Interviewer: The target is the bacterial ATP-dependent Clp protease adapter protein ClpS.

Target sequence: MFNSDERLLMTAVAMPFWAGMTRPPGTEEDVEGDLSVRPADPELEEPPRYKVVLHNDDFTPMEFVVEVLQTFFYMDSEKAVQIMLAVHTQGKATCGIFTRDIAETKSHLVNEYARECQHPLLCDIDRAD

Starting minibinder: SIHQEFRDLFAEMQRTLRELAEAGASEEEIAAAEQYFTNEFLKLLAKYPRLKAAAKKTGTEVQ

Designer: All the structures and effects we discuss are a structural model's predictions, likely but not verified by measurement.

Interviewer: What does Q35V/L42H/R50H do to the binder?

Designer: On its second helix, Leu42 rests against target Ser77, Glu78 and Val81, while Gln35 and Arg50 graze target Glu78 and Glu67, respectively. Predicted affinity is lower, with no reliable binding geometry. Polar histidine may suit Val81 poorly, but the mutations can't be separated.

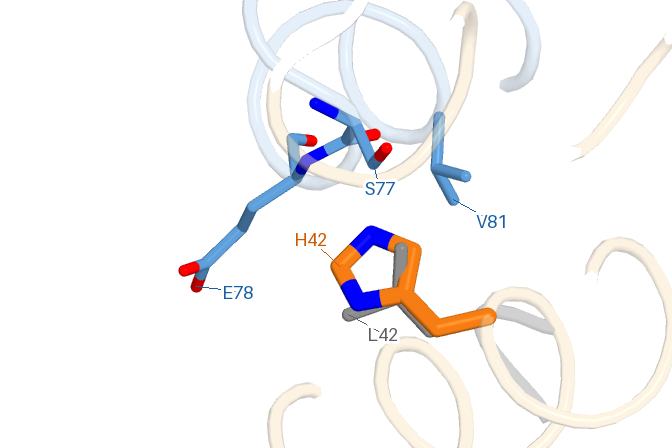
L42H beside Ser77, Glu78 and Val81, with the old side chain gray, the new one orange and target residues blue. Here and below, any dashes link polar atoms that lie close in one sampled model; the text counts only contacts that most of the models share.

Interviewer: And M13F/E34D/K52M?

Designer: Only Met13, on the binder's first helix, has a steady contact, with target Leu85. Predicted affinity decreases, and the binder's placement is uncertain. A rigid ring may fit less easily than flexible methionine.

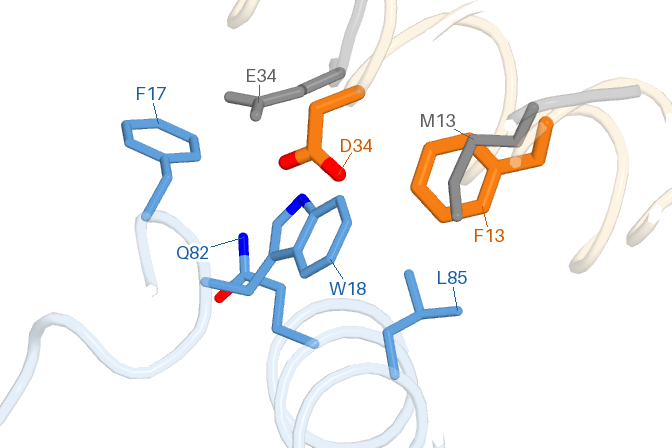
E34D and M13F with target Phe17, Trp18, Gln82 and Leu85.

Interviewer: What about E34Q alone?

Designer: Binder Glu34, on the second helix, has no lasting contact. Predicted affinity is much higher, so this becomes the template. The mutation removes a negative charge and the pose shifts, but Gln34 has no steady partner either, so its contacts don't explain the gain.

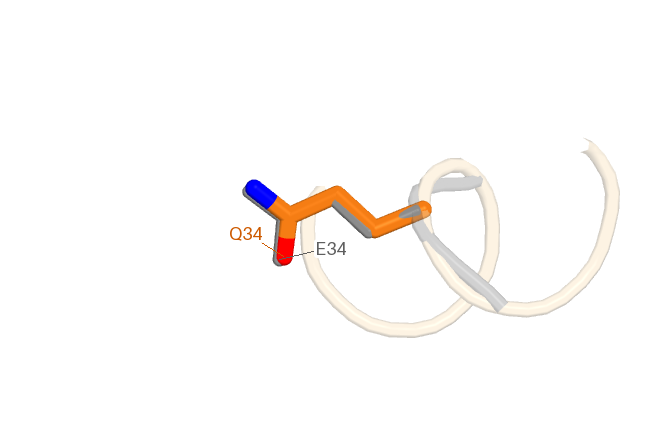
E34Q, with no target residue close enough to draw.

Interviewer: How does E22K/T38F/K56L fare?

Designer: Binder Thr38 touches target Val81, Lys56 forms a salt bridge with target Glu116, and Glu22 has no regular partner. Predicted affinity decreases sharply, leaving no trustworthy pose. Phenylalanine may be too bulky at 38, though the charge changes could contribute.

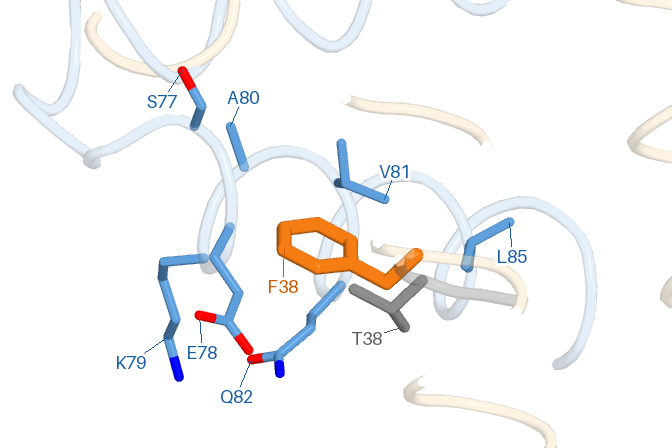
T38F near target Glu78, Val81, Gln82 and Leu85.

Interviewer: Suppose the only mutation is L42R.

Designer: Binder Leu42 still lies against target Ser77, Glu78 and Val81. With arginine, predicted affinity is far lower and the docking unresolved. Although it might pair with Glu78, a long, charged side chain probably can't replace leucine's nonpolar fit on Val81.

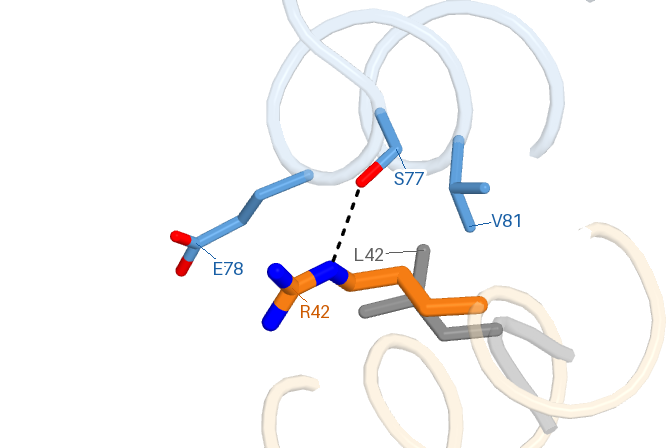
L42R with target Ser77, Glu78 and Val81.

Interviewer: What happens with F6D/L42I/R50Q?

Designer: Besides Leu42, this replaces binder Phe6, nestled against target Met62, Glu63 and Met84, and Arg50, hydrogen-bonded to target Gln70. Predicted affinity decreases greatly, and no clear arrangement emerges. Aspartate would put a charge beside two methionines and acidic Glu63, so isoleucine needn't be the cause.

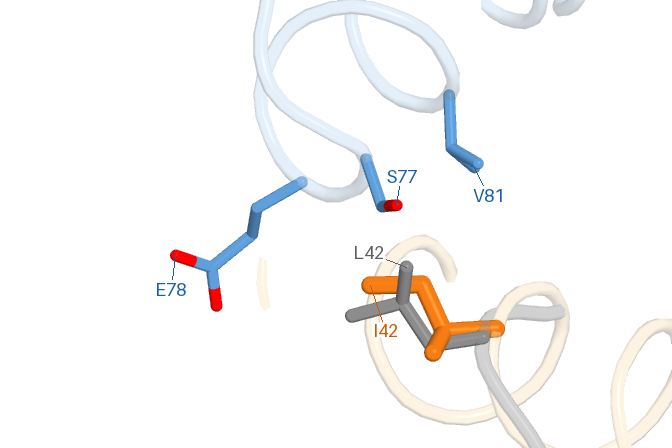
L42I with target Ser77, Glu78 and Val81.

Interviewer: And F41V?

Designer: Phe41, on the binder's second helix, spans target Met62, Val81, Met84 and Leu85. Predicted affinity is much lower, without a dependable pose. Valine is hydrophobic too, but presumably too short to fill that patch.

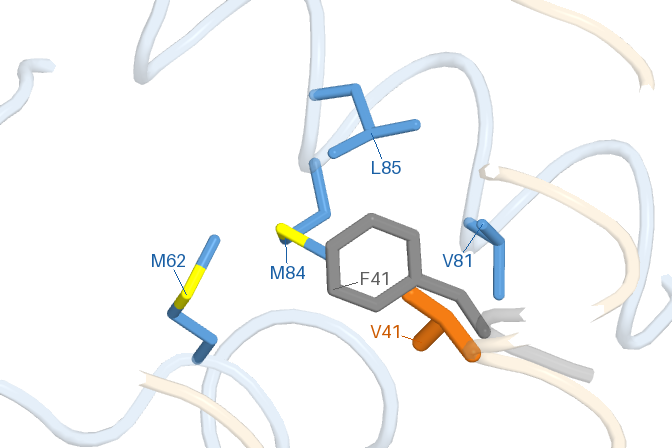
F41V among target Met62, Val81, Met84 and Leu85.

Interviewer: Where does R7Y/R50Q/K56R lead?

Designer: Binder Arg7 brushes target Asp58 and Met62, while Arg50 and Lys56 make their links to target Gln70 and Glu116. Predicted affinity is about unchanged, and the template stays. Both links vanish as the pose shifts, Tyr7 skims Met62, and binder Leu51 meets target Glu63. Those polar links seem dispensable, or the new packing compensates.

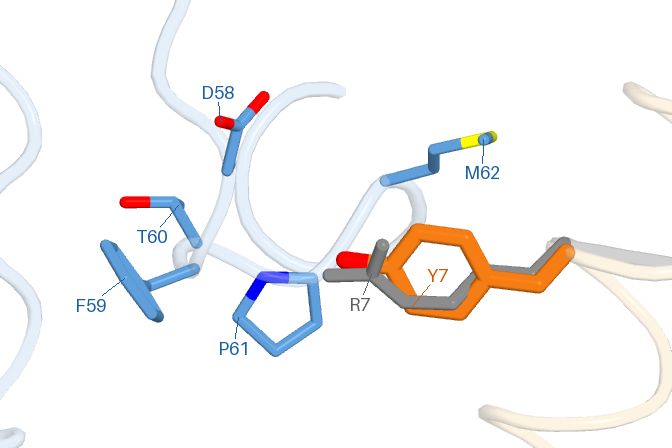
R7Y beside target Asp58, Phe59, Thr60, Pro61 and Met62.

Interviewer: What does F10R do?

Designer: Phe10, on the binder's first helix, sits against target Met62, Leu85, His88 and Thr89. Predicted affinity decreases steeply, and the model can't place the binder reliably. Burying a charge in this largely nonpolar site is probably costly.

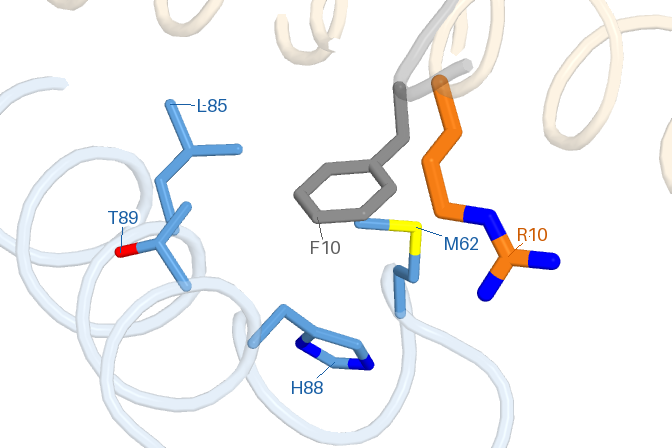
F10R with target Met62, Leu85, His88 and Thr89.

Interviewer: How about R7H/L45K/K52V?

Designer: Binder Leu45 covers target Val66. Arg7 has its light contacts, and Lys52 grazes target Glu67 and Tyr113. Predicted affinity is far lower, with the pose in doubt. Lysine against hydrophobic Val66 is a plausible cause, though it isn't isolated.

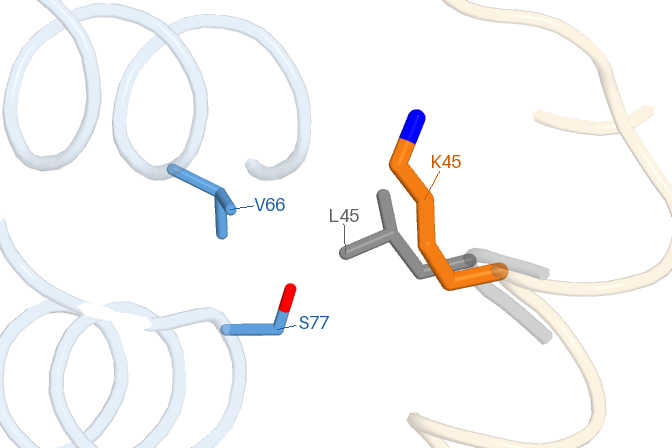
L45K with target Val66 and Ser77.

Interviewer: And I2Q/F41K/K56H?

Designer: Binder Ile2 leans on target Glu63, Phe41 fills its hydrophobic patch, and Lys56 pairs with target Glu116. Predicted affinity decreases heavily, with no settled geometry. Since F41V alone does similar damage, losing that ring may be explanation enough.

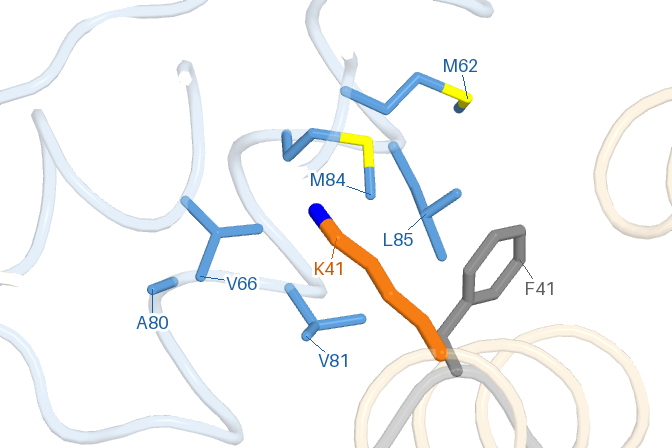
F41K near target Met62, Val81, Met84 and Leu85.

Interviewer: What comes of F6K/M13F/K52H?

Designer: Binder Phe6 contacts target Met62, Glu63 and Met84, Met13 meets target Leu85, and Lys52 is peripheral. Predicted affinity is much lower, and the placement unclear. Variants with either charge at 6 fare badly, hinting that covering the methionines matters, though both carry other mutations.

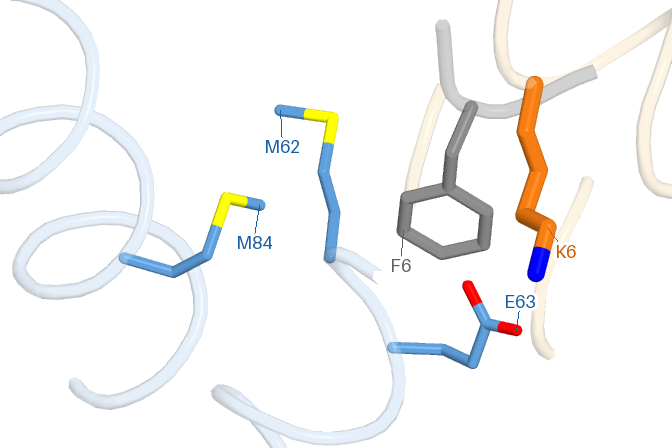
F6K with target Met62, Glu63 and Met84.

Interviewer: What about F6W/T38V/A55V?

Designer: Binder Phe6 has those same partners, Thr38 touches target Val81, and Ala55 has no steady contact. Predicted affinity increases, making this the template. Trp6 keeps phenylalanine's partners and adds target Val66, Val38 lies against target Glu78 and Gln82, and Val55 stays unengaged. The pose shifts, and binder Ile2 leaves Glu63. The larger ring plausibly helps, but the credit can't be divided.

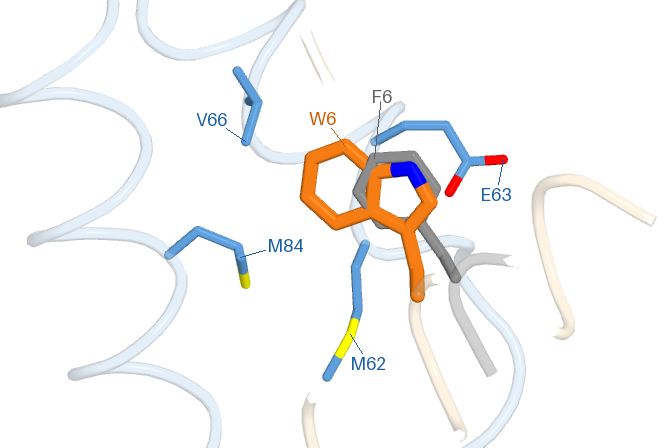
F6W with target Met62, Glu63, Val66 and Met84.

Interviewer: And W6F/V38I/K56A?

Designer: Binder Trp6 and Val38 hold the contacts just described, while Lys56 now has no steady partner. Predicted affinity is lower. In a shifted pose, Phe6 misses target Val66 and Met84, Ile38 keeps only target Glu78, and Ala56 makes no lasting contact. Reduced packing may account for it.

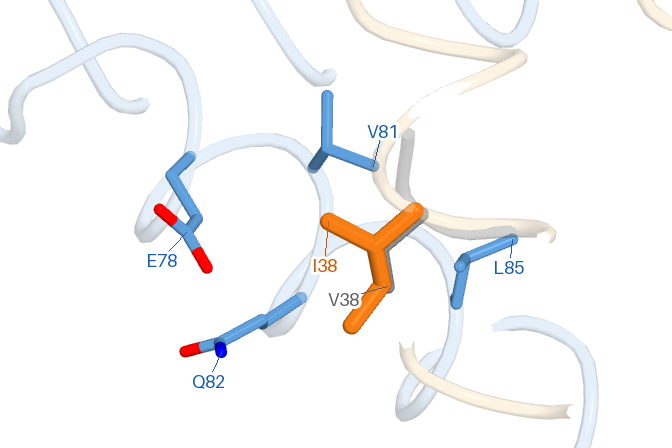
V38I with target Glu78, Val81, Gln82 and Leu85.

Interviewer: How does R7E/L42F/L45Y do?

Designer: Binder Arg7 skims target Asp58, Met62 and His88. Leu42 touches target Ser77 and Glu78, and Leu45 target Val66 and Ser77. Predicted affinity decreases greatly, without a credible pose. Two rings may crowd the leucines' sites, and Glu7 could repel Asp58.

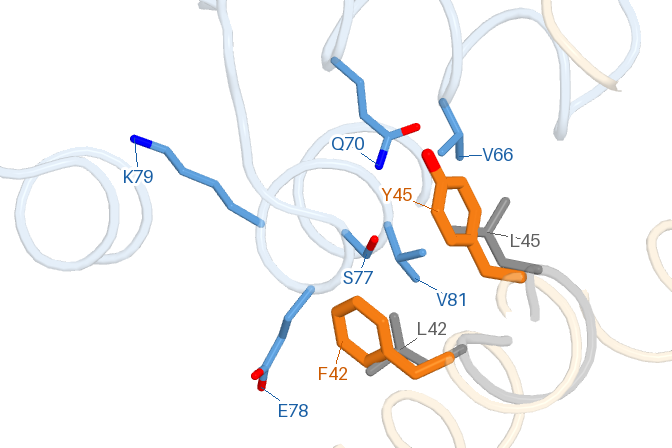
L45Y and L42F near target Val66, Ser77, Glu78 and Val81.

Interviewer: What happens with A21E/Q34E/P49V?

Designer: None of binder Ala21, Gln34 and Pro49 contacts the target steadily. Predicted affinity is higher, so all three mutations enter the template. Their replacements have no steady contacts either, but the pose shifts and binder Phe41 regains target Met62. Replacing proline might steady the second helix, though the effect seems indirect. With Glu34 restored, glutamine there is evidently not essential.

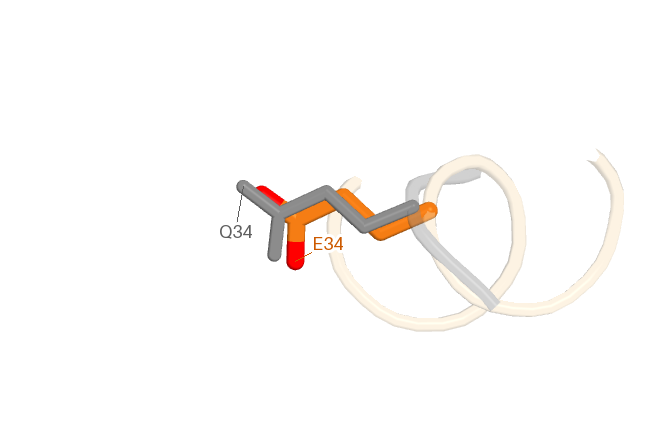
Q34E, with no target residue near enough to show.

Interviewer: And R7K/M13Q/Y48K?

Designer: Binder Arg7 now hydrogen-bonds to the backbone of target Asp58, in a loop. Met13 rests on target Leu85, and Tyr48 on target Glu63. Predicted affinity is far lower. The pose moves, the hydrogen bond disappears, and Lys7, Gln13 and Lys48 only graze target Met62, Leu85 and Glu63, respectively. Loosening three contacts together probably explains it.

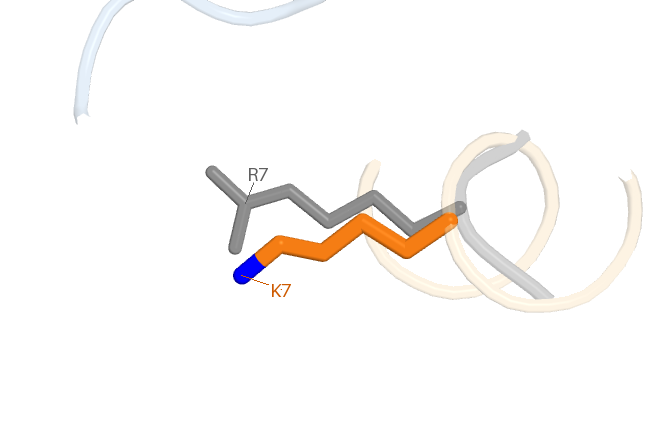
R7K, with no target residue within drawing range.

Interviewer: What about Q35M/F41N/L42F?

Designer: Binder Gln35 hydrogen-bonds to target Glu78, Phe41 spans target Met62, Val81, Met84 and Leu85, and Leu42 meets target Ser77, Glu78 and Val81. Predicted affinity decreases sharply, and the binding mode is undefined. Small, polar asparagine likely leaves the hydrophobic patch uncovered, and methionine can't reproduce glutamine's hydrogen bond.

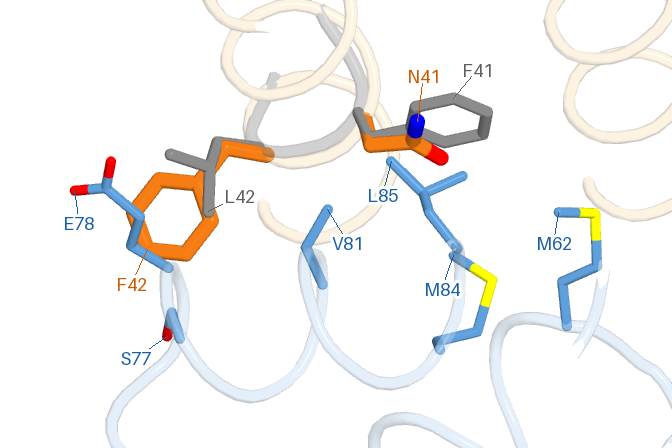
F41N and L42F with target Met62, Ser77, Glu78, Val81, Met84 and Leu85.

Interviewer: Which design is best overall?

Designer: The template carrying F6W/A21E/T38V/P49V/A55V relative to the start. Its predicted affinity is much higher than the starting design's, and its interface is modelled with confidence.

Its sequence: SIHQEWRDLFAEMQRTLRELEEAGASEEEIAAAEQYFVNEFLKLLAKYVRLKAAVKKTGTEVQ

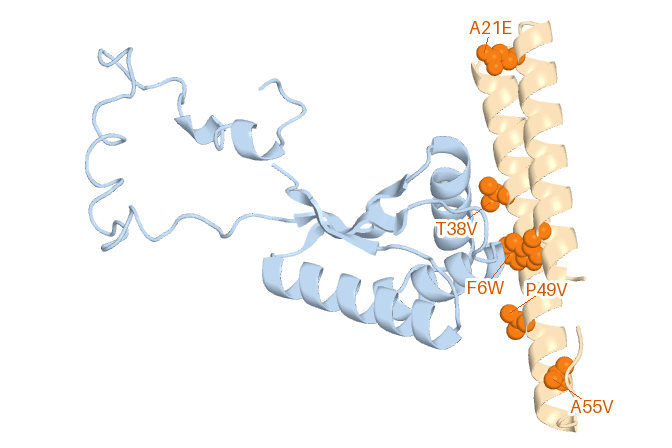
The final complex, with the target pale blue, the binder pale orange and side chains that differ from the start as orange spheres.

Interviewer: So what does this target want from a binder?

Designer: The predictions favor two helices covering the hydrophobic surface formed by target Met62, Val66, Val81, Met84 and Leu85. Single mutations make the clearest case for binder Phe10, Phe41 and Leu42: large aromatic rings at the first two, and a nonpolar side chain at the third. Combined mutations also support Trp6, compact Val38, and Leu45 over target Val66.

Around that core, they favor keeping binder Met13 on target Leu85 and Tyr48 on target Glu63, with hydrogen bonds from Arg7 to the target's Asp58 backbone and from Gln35 to target Glu78, though none is tested alone. They argue against charges at binder positions 6, 10, 41, 42 and 45, against shrinking Phe41, and, less firmly, against aromatic bulk at 38, 42 and 45.